Researcher: One valine on a strand of the sporulation protein YabP, from Halobacteroidaceae, offers a nanobody both its side chain and its backbone.

The target sequence is: MSKHQVRMDNRELLEIEGVIEVINFSDEQISLATELGPLLILGEDLNIQQLNLDNGELIVDGYINGLDYSQDDNGDGILSNLFK

The starting nanobody is: EVQLLESGGGLVQPGGSLRLSCAASGRTSNLLAMGWFRQAPGKGREFVATIYLVGDGAYYGDSVKGRFTISRDNSKNTAYLQMNSLRAEDTAVYYCAAAEKLTSKLYLPEYYDYWGQGTQVTVSS

This is the structural model for those sequences.
Amino acid sequence: MSKHQVRMDNRELLEIEGVIEVINFSDEQISLATELGPLLILGEDLNIQQLNLDNGELIVDGYINGLDYSQDDNGDGILSNLFK
Amino acid sequence: EVQLLESGGGLVQPGGSLRLSCAASGRTSNLLAMGWFRQAPGKGREFVATIYLVGDGAYYGDSVKGRFTISRDNSKNTAYLQMNSLRAEDTAVYYCAAAEKLTSKLYLPEYYDYWGQGTQVTVSS
């Protein structure tokens, strides 16, 4: 039984399962709580195509630059720190 | 901070319609959901509807499904509640609420960060 899955097509489409919350959204960043911990999505022209939080399903389109699971409760991820 | 201003309440006959508006102002860029709750005299606060401000999501309480429609206009930071086929039991103060996070628990008032002052809707003959 999968708790969390990510599928990426052409760095332009993300299909994500196991999403608990959307914490923050912009066209360059999406911050999520997932079943396996916080996830920061970095990109360009990001948009949420579909979101069903009852099923934990999220589809994002845009151009994907990074997926960062290294964040802690205060948001200090490796990628986030490089851009501060 | 965010301020929420409801409008569109009033007196209407059973079977009639009203449209409520909730305009958000202030630091609205972090808002990800807006919704409506209602409270009748002597009752607790009841979930009416919520809409995601990003993506594709609108959810309704069981007592209003099929009669009420929530919508949004992000360019105006405004959510709307179209209420059709109104009944006496819809009489309540309707509160707009806004949240900075999306979660499946947005049917619960404690998951909302900002609240309006409420607008009265009265359905009577």
């Amino acid at each position: 039984m999968s708790k969390h899955q990510v599928r990426m097509d052409n760095r332009e489409l993300l299909e994500i399962e196991g999403v608990i919350e959307v914490i923050n959204f912009s066209d360059e960043q999406i911050s999520l709580a997932t079943e396996l911990g916080p996830l920061l999505i970095l990109g360009e022209d990001l948009n949420i195509q579909q979101l069903n939080l009852d099923n934990g399903e999220l589809i994002v389109d845009g151009y994907i630059n990074g997926l960062d699971y290294s964040q802690d409760d205060n948001g200090d991820g490796i990628l986030s720190n490089l851009f501060k | 901070e965010v301020q929420l201003l409801e409008s569109g309440g009033g007196l209407v006959q059973p079977g009639g319609s009203l449209r409520l508006s909730c305009a958000a102002s202030g630091r609205t860029s972090n808002l990800l959901a807006m919704g409506w709750f209602r409270q009748a005299p002597g009752k607790g606060r009841e979930f009416v509807a919520t809409i995601y401000l990003v993506g594709d999501g609108a959810y309704y309480g069981d007592s209003v499904k099929g009669r009420f429609t929530i919508s949004r206009d992000n360019s105006k930071n405004t959510a709307y509640l179209q209420m059709n086929s109104l009944r006496a039991e819809d009489t309540a103060v309707y509160y707009c609420a806004a949240a900075e996070k999306l979660t499946s628990k947005l049917y619960l008032p404690e998951y909302y960060d900002y609240w309006g002052q409420g607008t009265q809707v009265t359905v009577s003959s």

How do they meet?

Modeller: Every structure and outcome here is computed, with no experimental confirmation. Numbering runs sequentially along each chain, not by an antibody scheme. That valine is target Val22, which forms a backbone hydrogen bond with Leu102 in the binder's CDR3. In CDR1, Leu32 rests on target Val22 and Asn24, while CDR2 covers target Phe25, Ile48 and Leu51.

Researcher: What does the first trial, Y52W in CDR2, do?

Modeller: Predicted affinity decreases sharply. Tyr52 lies against target Leu51, whereas the tryptophan variant has no reliable placement. The larger ring may not fit there.

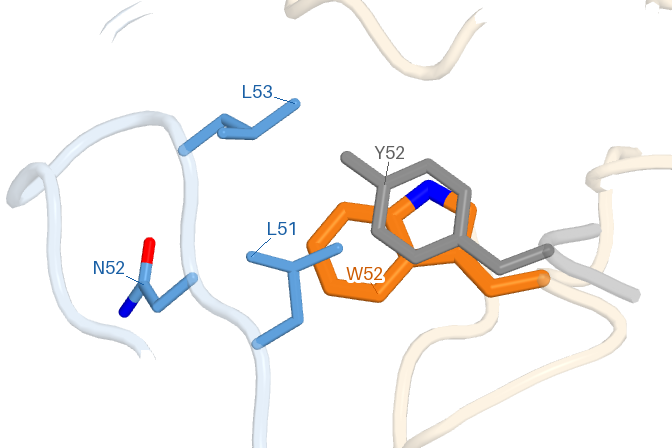
Y52W is shown with the old side chain gray, the new one orange, and target Leu51, Asn52 and Leu53 blue. Only one of the repeated predictions is pictured each time, with dashes for its possible hydrogen bonds; a bond that most other predictions lack is treated as absent in the text.

Researcher: And T103W, in CDR3?

Modeller: Computed binding goes down. Thr103 only grazes target Ile20, Glu21 and Leu53, and tryptophan leaves the docking uncertain. Light contact need not mean there is room to fill.

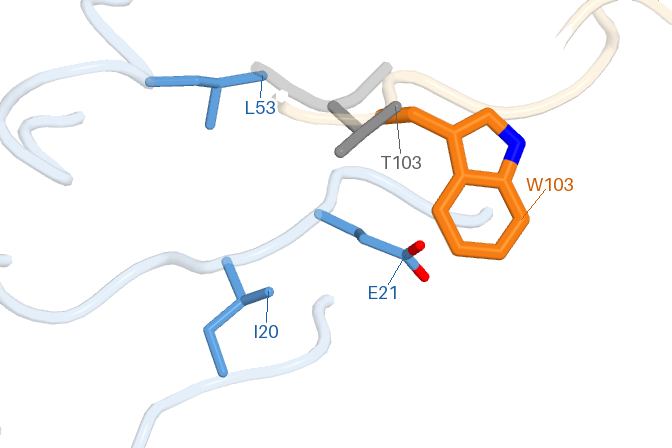
T103W is overlaid on the earlier pose, beside target Ile20, Glu21 and Leu53.

Researcher: How does V54I in CDR2 fare?

Modeller: It is predicted to be tolerated, without a gain. Both side chains sit against target Phe25 and Ile48, so the extra carbon finds no new partner. The parent sequence, meaning the best design so far, keeps valine.

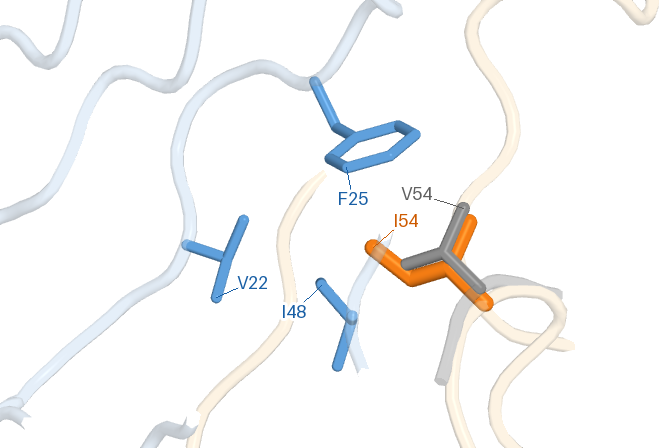
V54I appears with target Val22, Phe25 and Ile48.

Researcher: What about T103L?

Modeller: The modelled interface deteriorates. Threonine's light contacts give way to an unresolved binding position. Together with tryptophan, this suggests that larger hydrophobic groups suit the spot beside charged target Glu21 poorly.

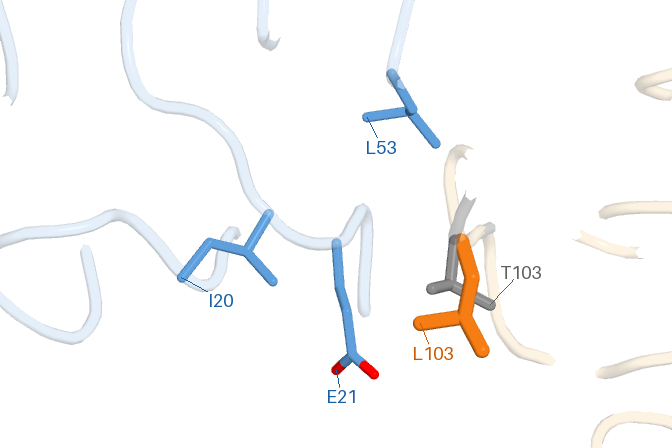
T103L is superimposed on the earlier pose, near target Ile20, Glu21 and Leu53.

Researcher: What happens with L102I in CDR3?

Modeller: Predicted affinity increases, and the swap enters the parent sequence. Ile102 keeps leucine's backbone hydrogen bond and packing with target Val22, and also reaches target Leu51 and Leu53. Branching closer to the backbone seems to match this hydrophobic patch. Nearby, binder Thr103 settles against target Glu21, while binder Ser104 eases away from target Leu53.

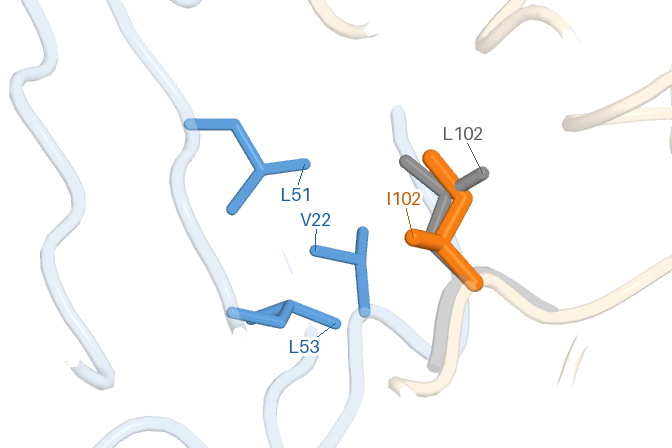
L102I is drawn with target Val22, Leu51 and Leu53.

Researcher: And D56E in CDR2?

Modeller: It is predicted to destabilize the complex. Asp56 hydrogen-bonds to the backbone of target Leu51, but glutamate yields no dependable arrangement. Since the charge is unchanged, the added length is a plausible cause.

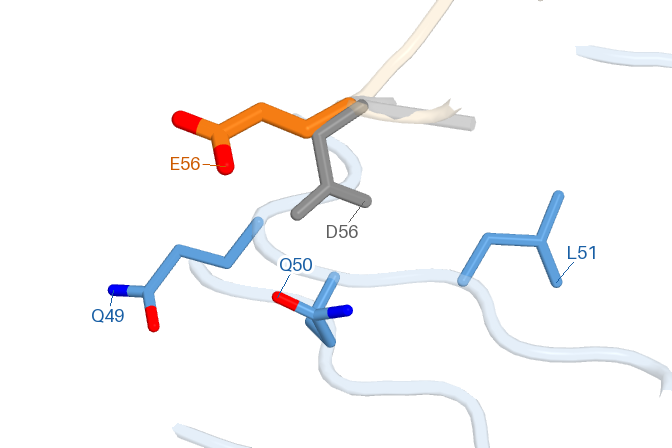
D56E is shown beside target Gln49, Gln50 and Leu51.

Researcher: What does S104L do in CDR3?

Modeller: Computed binding goes down. Ser104 just brushes target Ile20 and Leu53, while leucine presses against target Leu53 and Asp54. The added packing does not explain the loss.

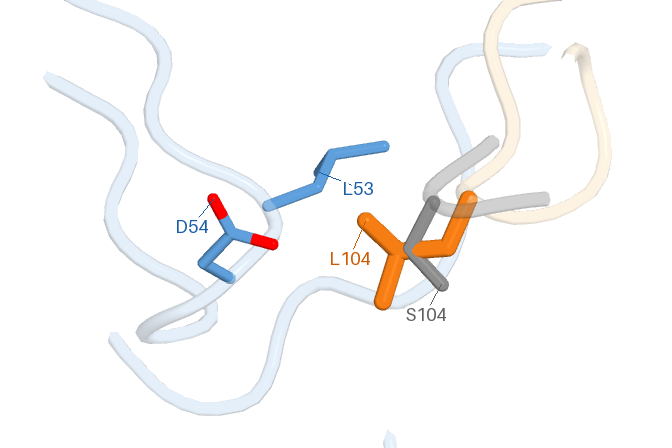
S104L appears with target Leu53 and Asp54.

Researcher: Back in CDR2, how does Y52H compare?

Modeller: The modelled interface deteriorates badly. Tyrosine's contact with target Leu51 gives way to an uncertain placement. A smaller, more polar ring may cover that leucine poorly.

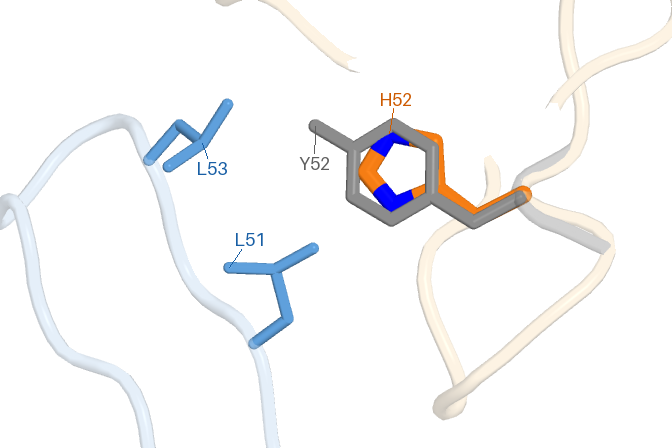
Y52H is drawn near target Leu51 and Leu53.

Researcher: And Y52Q?

Modeller: That swap is predicted to be severely damaging. No trustworthy binding mode emerges, perhaps because a flexible amide cannot replace the flat surface that tyrosine lays on target Leu51.

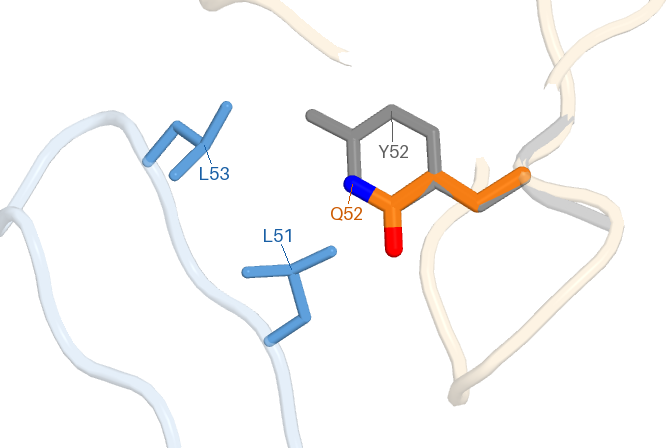
Y52Q is overlaid on the earlier pose, with target Leu51 and Leu53.

Researcher: What comes of I102K in CDR3?

Modeller: Predicted affinity is about unchanged, but the nanobody docks differently. Where Ile102 meets target Val22, Leu51 and Leu53, Lys102 lies against target Phe25, Ser26 and Ile48. It forms a salt bridge with target Asp27, hydrogen-bonds to the backbone of target Leu46, and pairs its own backbone with that of target Ile48. This therefore does not show that lysine fits the original hydrophobic patch. The parent sequence keeps isoleucine.

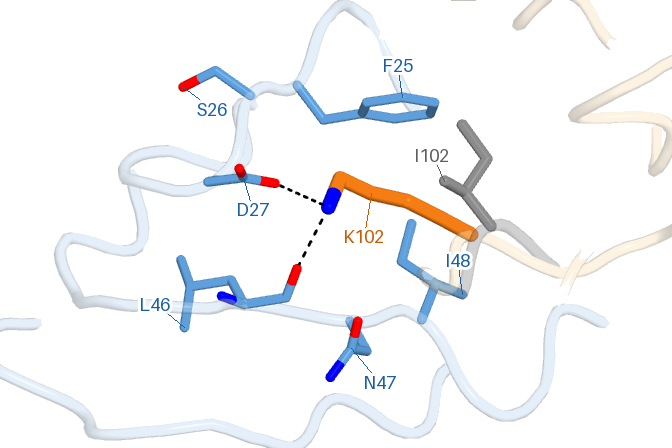
I102K is shown with the old binder laid onto the new pose, by target Phe25, Ser26, Asp27, Leu46 and Ile48.

Researcher: How about Y59W in CDR2?

Modeller: Computed binding goes down steeply. Tyr59 skims the target from Leu51 to Asp54, and with tryptophan the complex is poorly defined. Such faint contacts do not account for so large an effect.

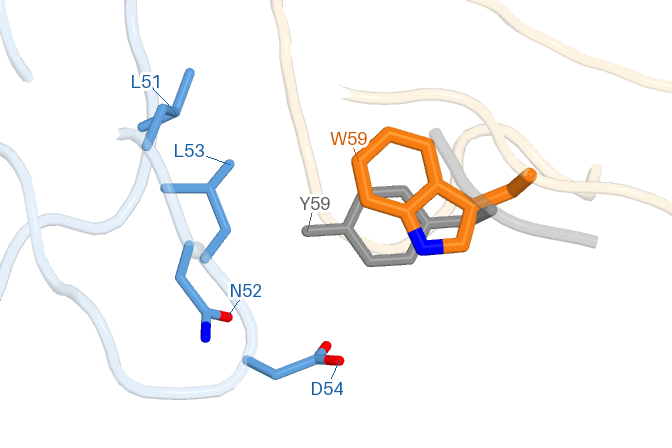
Y59W appears beside target Leu51, Asn52, Leu53 and Asp54.

Researcher: What is the outcome for D56F?

Modeller: It is predicted to destabilize the complex greatly, leaving no credible docking. Phenylalanine's side chain cannot make aspartate's hydrogen bond to the target Leu51 backbone. Like glutamate, it may also be too large here.

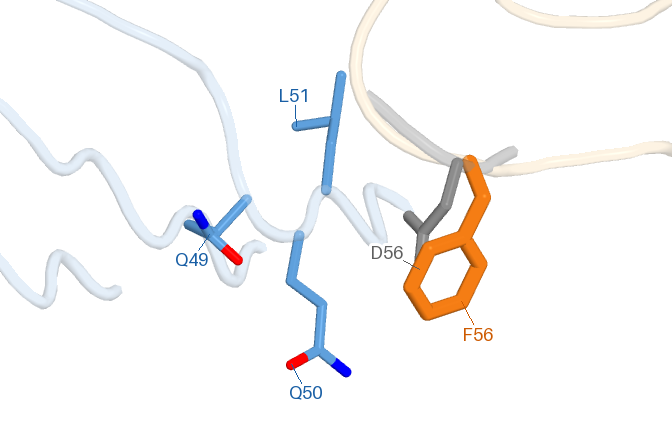
D56F is drawn with target Gln49, Gln50 and Leu51.

Researcher: And next door, G55R?

Modeller: Predicted affinity decreases by a wide margin. Gly55 makes only glancing contact with target Ile48, and the arginine variant cannot be placed with confidence. A long, charged chain probably fits badly against this hydrophobic stretch of strand.

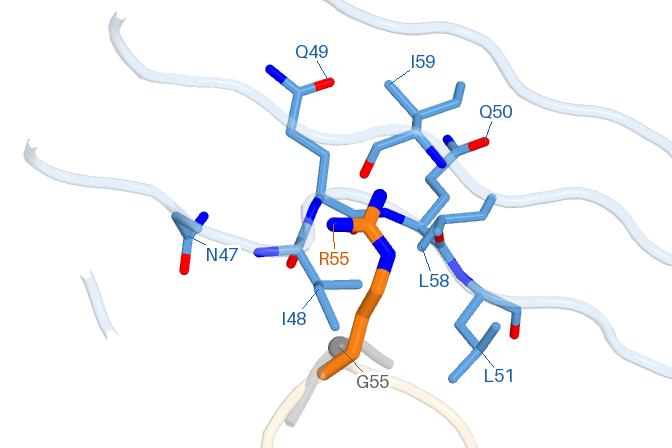
G55R is superimposed on the earlier pose, near target Asn47 through Leu51, Leu58 and Ile59.

Researcher: What does Y52F do?

Modeller: It is predicted to be highly damaging. Phenylalanine retains the ring that meets target Leu51, yet the docking becomes unreliable. That points to a role for tyrosine's hydroxyl, although the contacts do not reveal what it is.

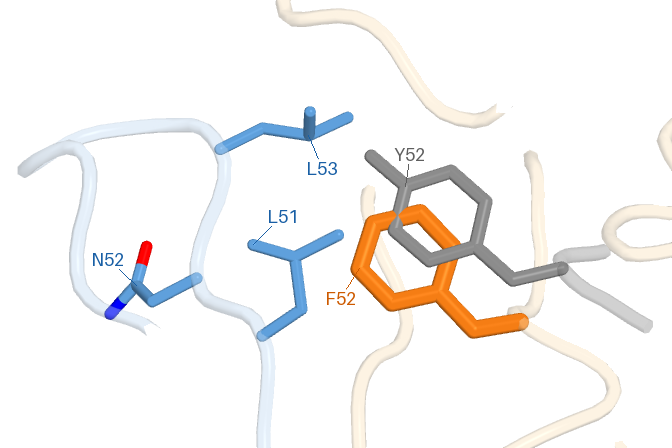
Y52F is shown with target Leu51, Asn52 and Leu53.

Researcher: How does K101V in CDR3 fare?

Modeller: Computed binding goes up substantially, and Val101 joins Ile102 in the parent sequence. Lysine rests on target Ile23, while valine contacts both that residue and target Glu21. A compact, branched side chain favors an extended backbone and may lie more snugly along this strand than flexible lysine, even with an acidic residue close by.

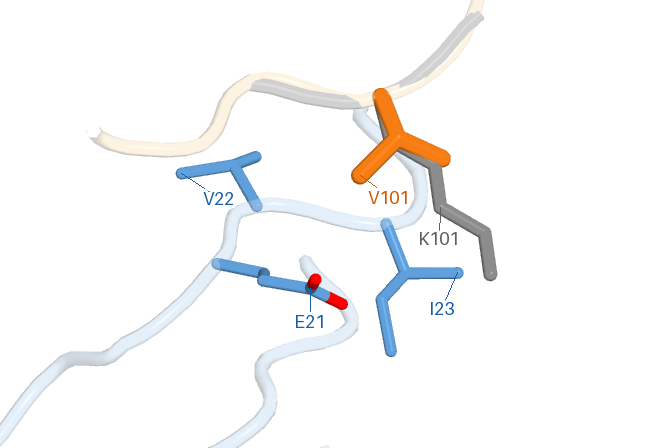
K101V appears beside target Glu21, Val22 and Ile23.

Researcher: And G55A in CDR2?

Modeller: The modelled interface improves, so the swap is carried forward. Glycine scarcely reaches target Ile48 and Gln49, whereas alanine nestles against target Ile48 and Leu51. A methyl group seems to fill a space too tight for arginine. In exchange, binder Val54 loses its packing with target Ile48, and binder Asp56 loses both its contact with target Gln50 and its hydrogen bond to target Leu51. That bond is thus apparently dispensable.

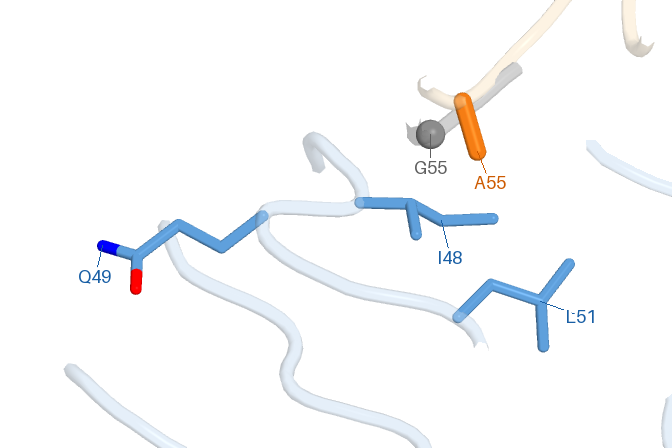
G55A is drawn with target Ile48, Gln49 and Leu51.

Researcher: What about S104R in CDR3?

Modeller: Computed binding holds roughly steady, and serine stays. In place of serine's faint contact with target Ile20 and Leu53, arginine lies along target Leu53 and Asp54 and forms a salt bridge with the latter. The charge pairing may offset a cost of bulk that leucine also pays, but it brings no net gain.

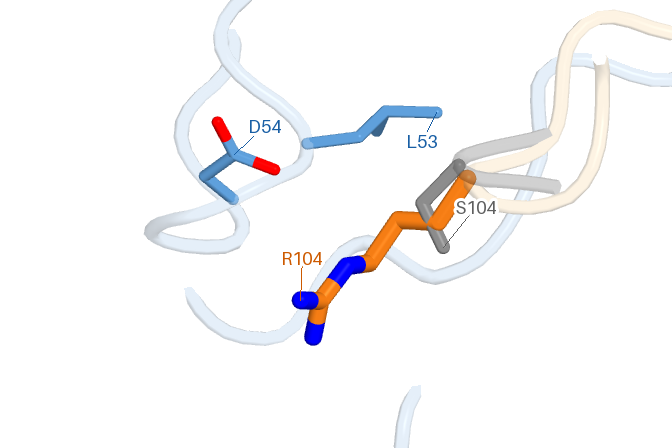
S104R is shown near target Leu53 and Asp54.

Researcher: Which design comes out best overall?

Modeller: The one carrying G55A, K101V and L102I, whose predicted affinity is far above that of the start and whose interface is modelled with confidence.

Its sequence is: EVQLLESGGGLVQPGGSLRLSCAASGRTSNLLAMGWFRQAPGKGREFVATIYLVADGAYYGDSVKGRFTISRDNSKNTAYLQMNSLRAEDTAVYYCAAAEVITSKLYLPEYYDYWGQGTQVTVSS

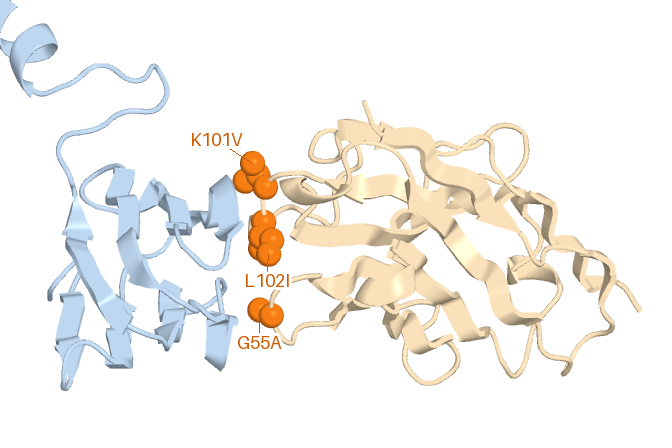
The whole final complex shows the target in pale blue and the binder in pale orange, with the G55A, K101V and L102I side chains as orange spheres.

Researcher: So what does this target want from a binder?

Modeller: The predictions favor compact hydrophobic side chains against its strands. In CDR3, that means branched Val101 on target Glu21 and Ile23, and Ile102 on target Val22 and Leu51, with its backbone bonded to that valine. Small, polar Thr103 suits the place beside target Glu21, and CDR1's Leu32, never varied, covers target Val22 and Asn24.

In CDR2, they favor tyrosine specifically at position 52 against target Leu51, valine or isoleucine at 54 against target Phe25, and alanine at 55 against target Ile48 and Leu51.

On the binder, they argue against replacing Tyr52, enlarging Asp56 or Tyr59, putting arginine at 55, or adding hydrophobic bulk at 103 or 104. Extra contacts, even a salt bridge, do not by themselves raise predicted affinity.